# Editing a nanobody against a HIT family protein

Target, a HIT family protein from Betaproteobacteria: MTACPLCAEAGLDVLWRDDLCRVILVDDADYPGFCRVILNRHVKEMTDLGEAERTRLMAVVFAVEAAVRAVLAPDKVNLASLGNMVPHLHWHVIPRFAGDRHFPDAIWAPPRRAAGPAAPADAVRPRLSEALAQRLGPSPG

Starting nanobody (both chains numbered sequentially): DVQLQASGGGSVQAGGSLRLSCVASQNVSIFTQIGWYRQVPGSQRERVALIFGAVIFYAGSVEGRFTISRDNAKNSIYLQMNNLKPEDSAVYYCRAYRVGDYWGQGTQVTVSS

Predicted starting complex, target first:
């Protein structure tokens, strides 16, 4: 049985977690502040979850969007749950800027320009972690 | 279009201070990023300080000594440079970014030992 890359935590930059999900910072130079909310359990579809878990997961997604807005002041935020390549529930939370590589297209479309706004990940990460903790409370042990 | 006018450079003894200013022809609050870069002849521009939303970044060589700030009412961007060292000698450029880059003309900083 092939191991799911999202079931393990190895190689993921976890900003915040609880018993249901993890929030990671995606290492993507084109999209500073790009986060994913990853369900801890290997579940394929949102409707495979009970109502309480669906509601809680989306509350985390919205807290991540709010944190990204507070920290990076993007022109827009994109929210997407895809999973064709990795069928383990995760939500992309993508800060978008008018000058970013693909704007106004989705980040999976052909690029419109060579690069977007850049920022060092080690400058962005602490601000996002703090903003998440303020909105969701500290990560439970 | 956006014009940036840099000033405040000059010569100073090591350990001294300078404050660079950059006046924009338009409101600086519209920019995604604002910052200061520096360049010595024959080298590429080095990012010195950056404001990106609530994030402020400094190059390791200047952290704790330099402070970037802005004054939206004056359409100005500042770099306060304290405890200057000879290796801080360079032409300093202000930058503003939204879709493309806008650069100031540069201001020379020379620090003598």
């Amino acid at each position: 049985m092939t191991a799911c890359p999202l079931c393990a935590e190895a190689g993921l930059d976890v900003l915040w977690r609880d018993d249901l999900c993890r929030v990671i910072l995606v290492d993507d130079a084109d999209y500073p502040g790009f986060c994913r909310v990853i369900l801890n359990r290997h579940v394929k579809e949102m409707t495979d979850l009970g109502e309480a878990e669906r509601t809680r997961l989306m509350a985390v997604v919205f807290a991540v969007e709010a944190a990204v807005r507070a920290v990076l002041a993007p022109d827009k935020v994109n929210l997407a749950s895809l999973g064709n390549m990795v069928p383990h529930l995760h939500w992309h939370v993508i800060p978008r800027f008018a000058g970013d590589r693909h704007f106004p297209d989705a980040i999976w479309a052909p690029p419109r320009r060579a690069a977007g706004p850049a920022a060092p990940a080690d400058a962005v990460r602490p601000r996002l972690s703090e903003a998440l903790a303020q909105r969701l409370g500290p990560s439970p042990g | 279009d956006v014009q940036l006018q840099a000033s405040g450079g000059g010569s100073v003894q090591a350990g001294g201070s300078l404050r660079l200013s950059c006046v924009a022809s338009q409101n600086v609050s519209i920019f995604t990023q604002i910052g200061w870069y520096r360049q010595v002849p024959g080298s590429q521009r080095e990012r010195v300080a950056l404001i990106f939303g609530a994030v402020i970044f400094y190059a390791g060589s200047v952290e704790g000594r330099f402070t970037i700030s802005r004054d939206n009412a004056k359409n100005s961007i500042y770099l306060q440079m304290n405890n200057l060292k000879p290796e801080d000698s360079a032409v300093y450029y202000c930058r503003a970014y939204r879709v493309g880059d806008y650069w100031g003309q540069g201001t020379q900083v020379t620090v003598s030992s």

Nothing here was measured experimentally: all structures and effects on binding are computational predictions.

Step 1. Val55Thr/Tyr97Phe, in CDR2 and CDR3, was expected to hurt binding. Val55 had packed on the target's helical Ala123 and Arg127, while Tyr97 had touched target Pro117 and hydrogen-bonded to the Gly99 backbone. The variant could not be placed reliably, and the effects of adding one hydroxyl and removing another could not be separated.

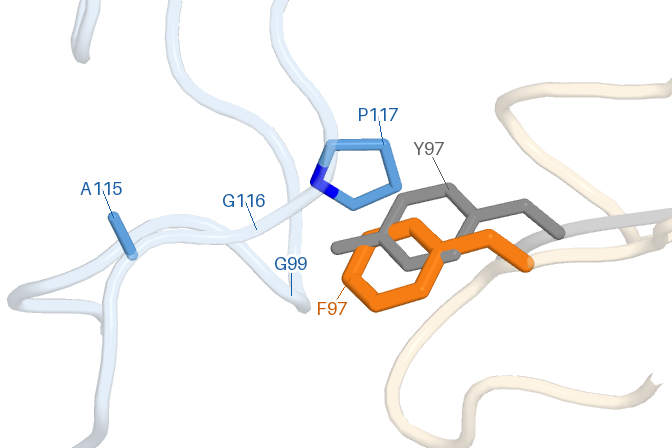
Tyr97Phe near target Gly99, Gly116 and Pro117, with the old side chain gray, the new one orange and target residues blue. Dashes in these pictures mark polar contacts in a single prediction; the discussion ignores those that don't recur across predictions.

Step 2. With Leu50Arg in CDR2, computed binding went down sharply. Leu50 had only grazed target Ala118, and the variant had no dependable binding geometry. A long, charged side chain may have been hard to accommodate beside this nonpolar loop.

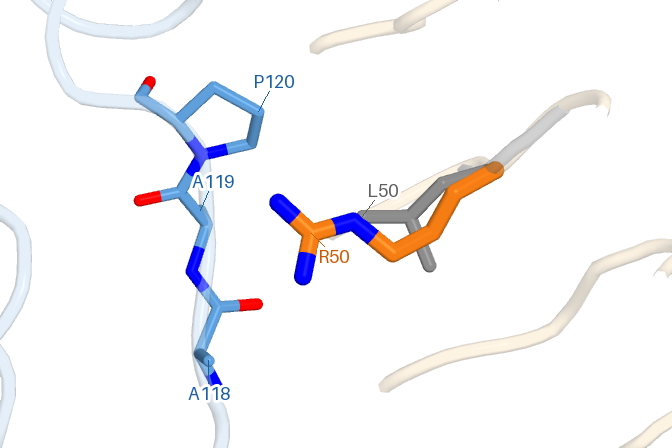
Leu50Arg near target Ala118, Ala119 and Pro120, with the variant laid onto the earlier design's pose.

Step 3. Phe52Tyr in CDR2 was expected to hurt badly. Phe52 had nestled among the target's Pro32, Leu72, Phe97, Pro117 and Ala119. No convincing complex emerged with tyrosine, perhaps because this hydrophobic pocket offered its hydroxyl neither room nor a partner.

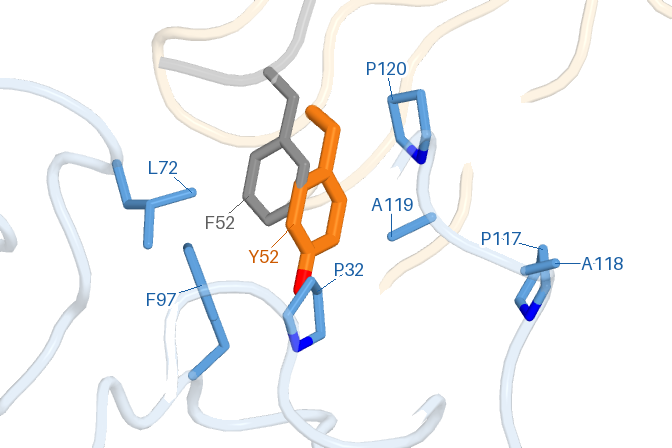
Phe52Tyr among target Pro32, Leu72, Phe97, Pro117 and Ala119.

Step 4. Thr32Tyr/Phe57Asp, in CDR1 and CDR2, sent computed binding down. Thr32 had rested on target Phe97 and Pro117. Tyrosine kept the first contact, lost the second and hydrogen-bonded to target Asp75 and the Ala98 backbone. Phe57 had covered target Pro120 and Ala123, whereas aspartate touched only Ala123. The new hydrogen bonds apparently did not offset the pair's costs.

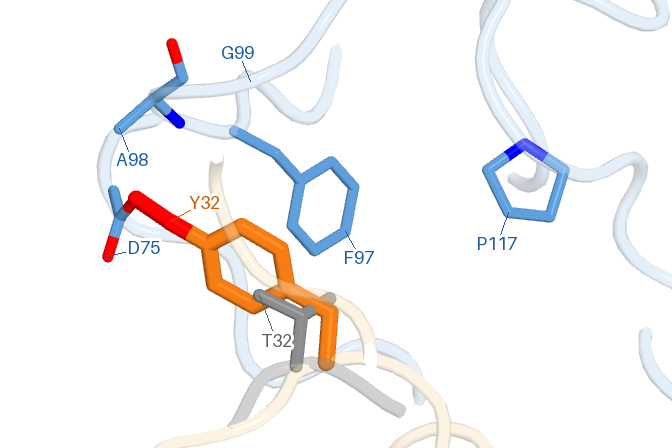
Thr32Tyr near target Asp75, Phe97, Ala98 and Pro117.

Step 5. Computed binding went down steeply after Val99Ser in CDR3. Valine had lain against the target's loop residues Ala98 and Gly99. Serine, smaller and polar, probably supplied too little nonpolar surface there, and the modelled arrangement became unreliable.

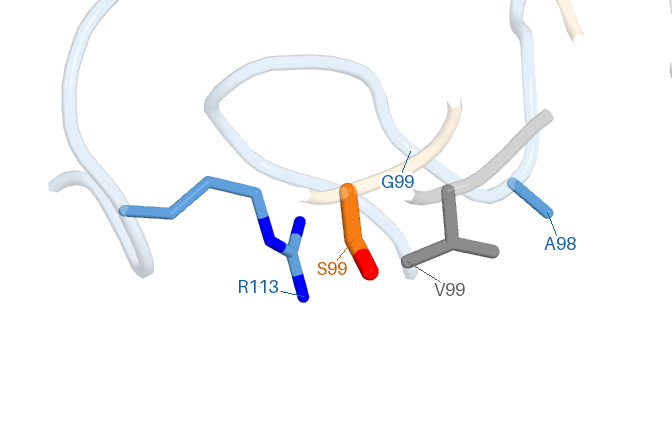
Val99Ser beside target Ala98, Gly99 and Arg113.

Step 6. Ala54Leu in CDR2 left computed binding about level. Like alanine, leucine packed on target Val71 and used its backbone to hydrogen-bond with the Val71 backbone and with Arg127. The position seemed to work mainly through its main chain, and the edit was not kept.

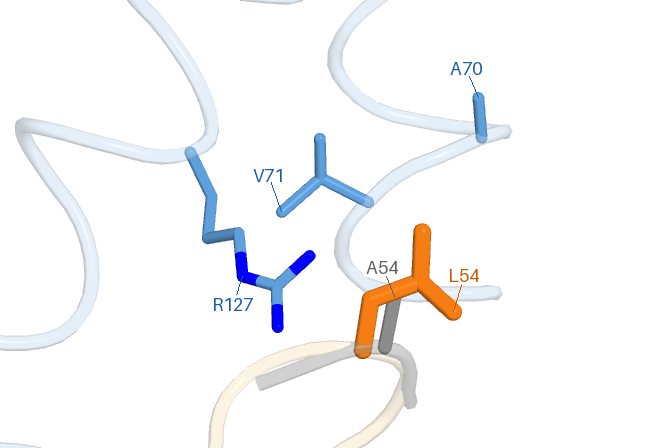
Ala54Leu beside target Ala70, Val71 and Arg127.

Step 7. Thr32Arg/Phe57Asp was expected neither to help nor to hurt, and was set aside. Arg32 retained target Phe97 but lost Pro117, while Asp57 touched both Pro120 and Ala123, as phenylalanine had. Elsewhere, binder Leu50 and Phe52 reached target Pro120, Phe52 also met Val124, and binder Gln33 lost its hydrogen bond to the target's Ala118 backbone. Gains and losses may have cancelled. Alongside Asp57, arginine fared better at position 32 than tyrosine had.

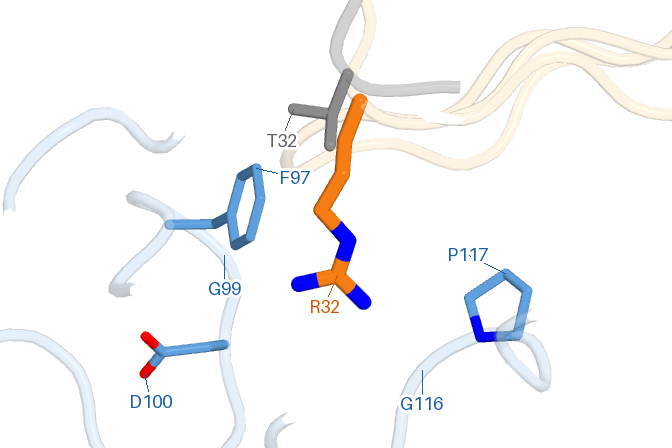
Thr32Arg near target Phe97, Asp100 and Pro117.

Step 8. Arg98His in CDR3 drove computed binding far down. Arginine had formed a salt bridge with Asp75, on a target strand. Histidine is shorter and mostly uncharged at neutral pH, so it probably could not replace that pairing. Its complex was too uncertain to interpret.

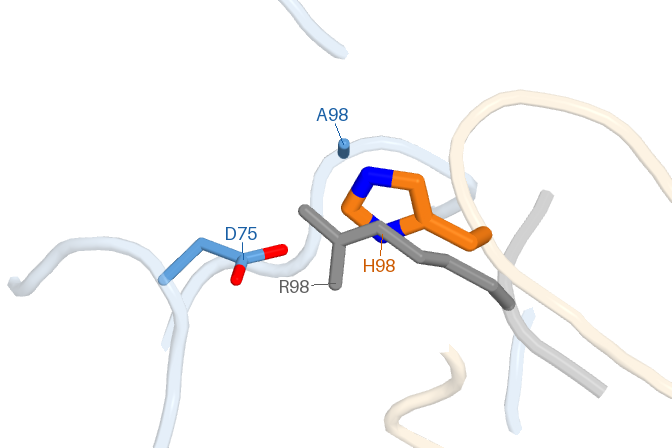
Arg98His near target Asp75 and Ala98.

Step 9. The CDR3 pair Arg98Lys/Val99Thr was expected to hurt. Lysine preserved the salt bridge to target Asp75, while threonine kept valine's contact with target Ala98 but lost Gly99. As in step 5, polarity at binder position 99 was a plausible cause, although this pair did not isolate it.

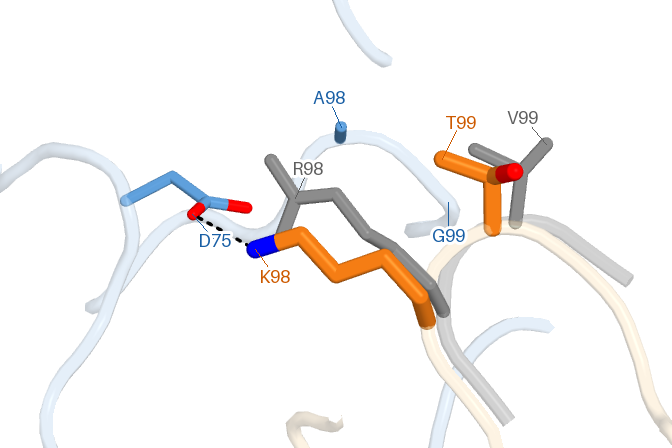
Arg98Lys/Val99Thr near target Asp75, Ala98 and Gly99.

Step 10. With Val55Leu/Tyr97Phe, computed binding went up, and the variant became the current lead. Leu55 packed on target Ala123 without valine's Arg127 contact. Binder Phe97 gave up tyrosine's hydrogen bond and lay along target Gly99, Gly116 and Pro117. Step 1 had carried the same phenylalanine, so leucine outperformed threonine at position 55, probably because the helix face suited a nonpolar group. Neither edit was tested alone, so the gain belonged to the pair.

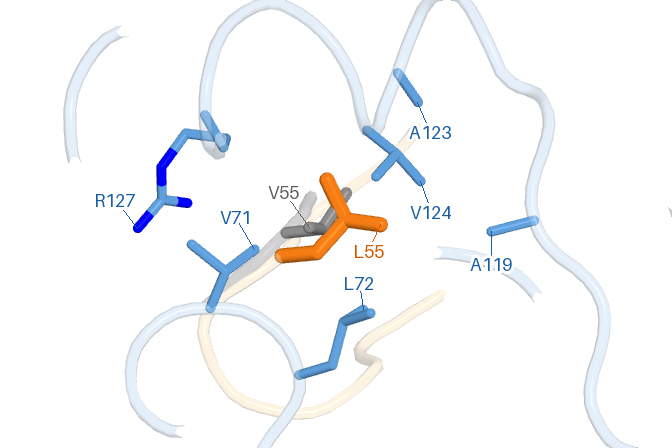
Val55Leu near target Val71, Leu72, Ala123, Val124 and Arg127.

Step 11. Val99Leu made little difference to computed binding and was not adopted. In the current lead, valine touched target Ala98, and leucine did the same. Together with the serine and threonine variants, this suggested that nonpolar character mattered more here than exact shape.

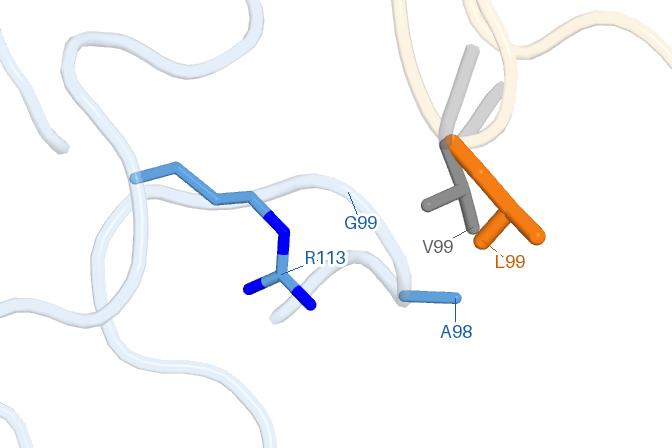
Val99Leu beside target Ala98, Gly99 and Arg113.

Step 12. Computed binding held roughly steady with Arg98Lys alone. Both residues made the salt bridge to target Asp75 and a main-chain hydrogen bond with target Gly99, so a long, positive side chain seemed sufficient. This pointed toward threonine as the liability in step 9, although the lead had since changed. Arginine stayed.

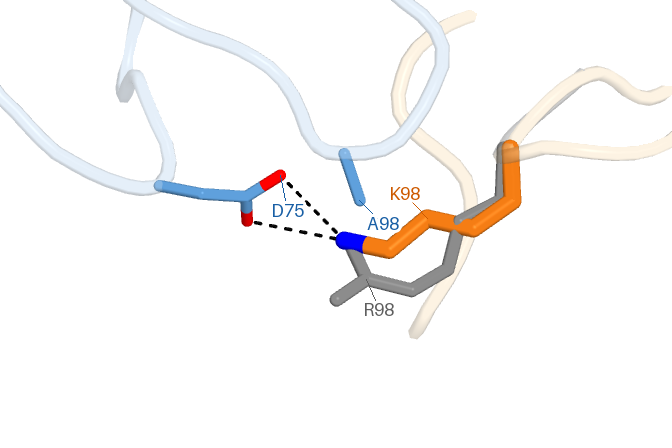
Arg98Lys near target Asp75 and Ala98.

Step 13. Phe52Leu/Gly53Arg in CDR2 was expected to have little net effect, and the current lead stood. Leu52 kept only target Pro32 and Phe97 from the pocket. Gly53 had skimmed target Val71, Leu72 and Ala73, whereas arginine packed on Ala73 and Phe97 and formed a salt bridge with Asp75. Binder Arg98 lost its own bridge to Asp75, binder Ala54 lost its hold on Val71, and binder Phe97 gained target Ala115. The new charge pair thus replaced an existing one, and may have helped offset the reduced packing.

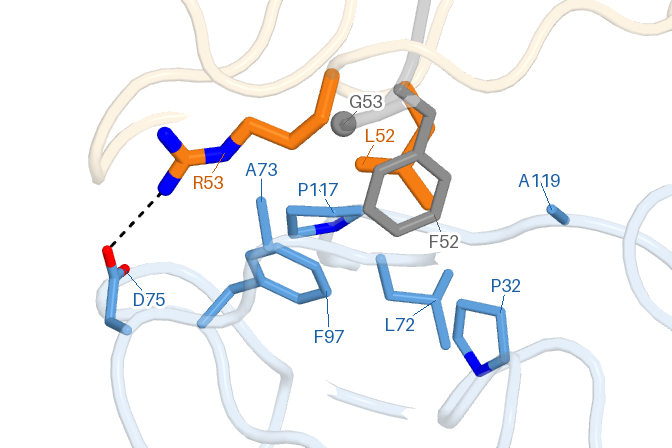
Phe52Leu/Gly53Arg near target Pro32, Leu72, Ala73, Asp75 and Phe97.

Step 14. Gly53Ala/Phe97Ile was expected to hurt severely. The model found no trustworthy placement. Alanine added a methyl where glycine had approached the target's Val71 to Ala73, and isoleucine replaced the flat ring lying along target Gly99, Gly116 and Pro117. Either could have been responsible.

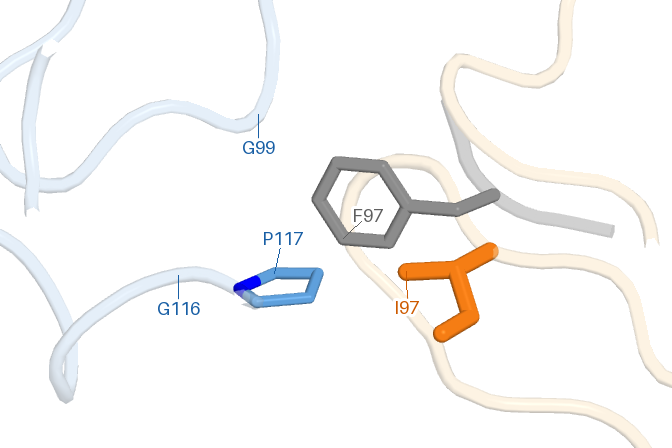
Binder Phe97Ile beside target Gly99, Gly116 and Pro117.

Step 15. Gly53Leu took computed binding a long way down. How this variant would sit on the target remained unresolved. Leucine may have crowded target Val71, Leu72 and Ala73. Bulk was not always excluded, however: flexible arginine had been tolerated alongside Leu52, where it reached target Asp75.

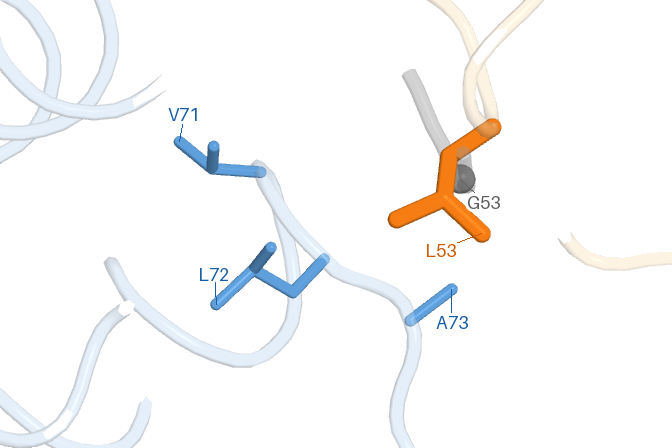
Gly53Leu beside target Val71, Leu72 and Ala73.

Step 16. For Phe52Ser/Phe97Met, computed binding went down heavily, leaving no credible complex. Two binder rings were removed at once, one from the hydrophobic pocket and one from the surface around target Gly116, and both had touched target Pro117. Lost packing was a likely cause, but the share of each edit was unknown.

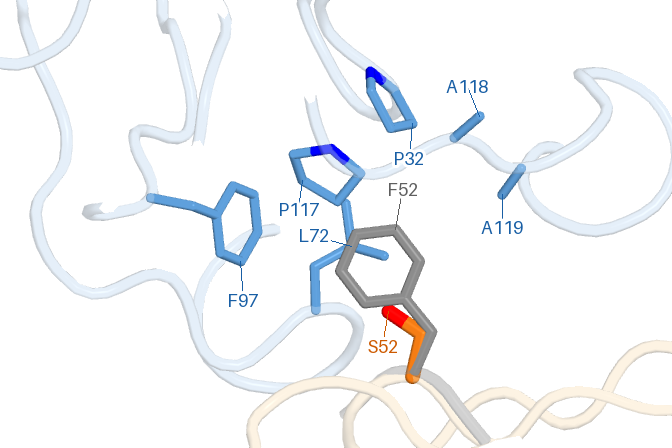
Phe52Ser among target Pro32, Leu72, Phe97 and Pro117, with the variant laid onto the earlier design's pose.

Step 17. Phe52Ile was expected to hurt greatly. Although hydrophobic, it gave no reliable binding arrangement. A side chain branched close to the backbone probably could not span the pocket from target Leu72 to Pro117 as the ring had. Leucine had been tolerated here, but was tested only with Arg53.

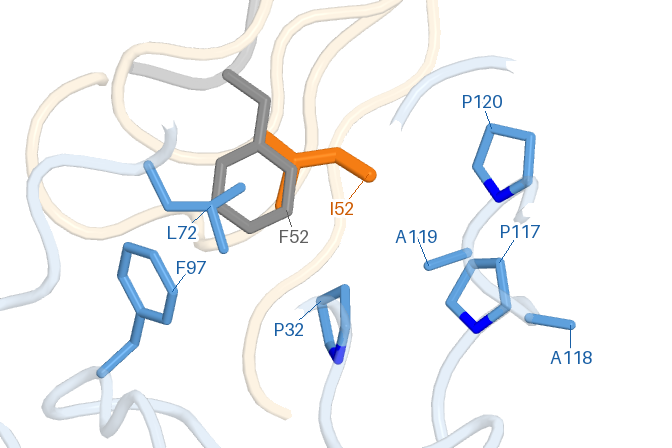
Phe52Ile among target Pro32, Leu72, Phe97, Pro117 and Ala119.

Step 18. Phe57Ile was expected to help, and it was carried into the current lead. Isoleucine kept phenylalanine's contact with target Ala123 and gave up Pro120. The contacts alone did not explain the gain, though a more compact nonpolar group may have let CDR2 settle better against the helix.

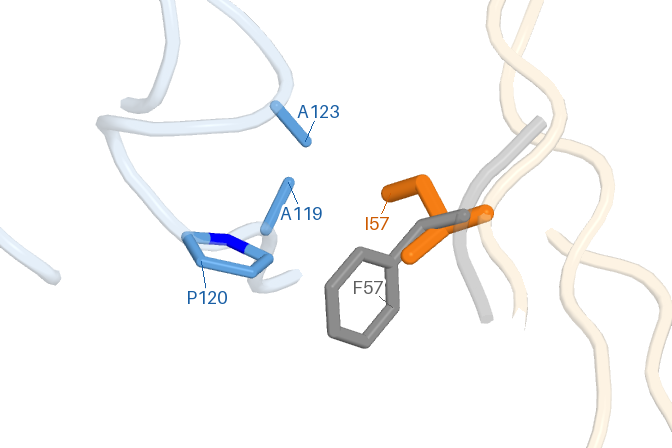
Phe57Ile near target Ala119, Pro120 and Ala123.

The best design carried Val55Leu/Phe57Ile/Tyr97Phe. Its predicted binding was far better than that of the starting nanobody, and its interface was modelled with moderate confidence.

Final sequence: DVQLQASGGGSVQAGGSLRLSCVASQNVSIFTQIGWYRQVPGSQRERVALIFGALIIYAGSVEGRFTISRDNAKNSIYLQMNNLKPEDSAVYYCRAFRVGDYWGQGTQVTVSS

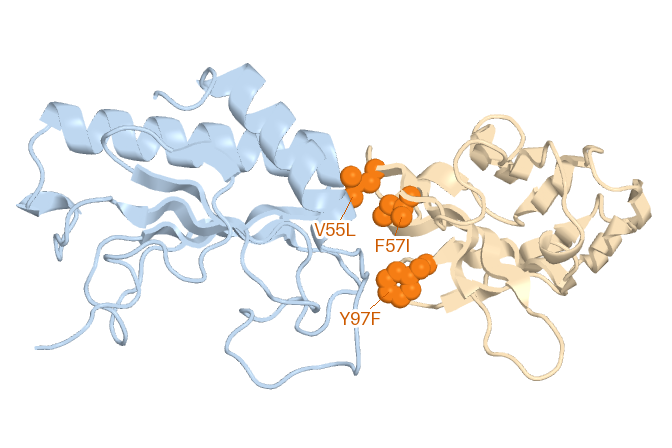
The whole final complex, with the target pale blue, the binder pale orange and side chains that differ from the start as orange spheres.

For this target, the predictions favored a largely nonpolar interface with a positive charge facing its Asp75. Binder position 52 was best left as phenylalanine, filling the pocket of target Pro32, Leu72, Phe97, Pro117 and Ala119. Aliphatic side chains suited the target's helices: in the final model, Leu55 packed on Val71, Leu72, Val124 and Arg127, and Ile57 on Ala123. In CDR3, the preferred pattern was an aromatic ring at 97 against target Gly116 and Pro117, arginine or lysine at 98 for the salt bridge, and valine or leucine at 99 beside target Ala98. The binder's Ala54 backbone held target Val71 and Arg127, while its Thr32 and Gln33 rested on target Pro117, with Gln33 also hydrogen-bonding to the Ala118 backbone.

The predictions argued against binder Arg50, Tyr52, Ile52, Leu53, His98 and Ser99, each very costly on its own. Evidence from paired edits also disfavored Tyr32, Thr55 and Thr99. Preserving the fit of the nonpolar side chains appeared to matter more than adding hydrogen bonds.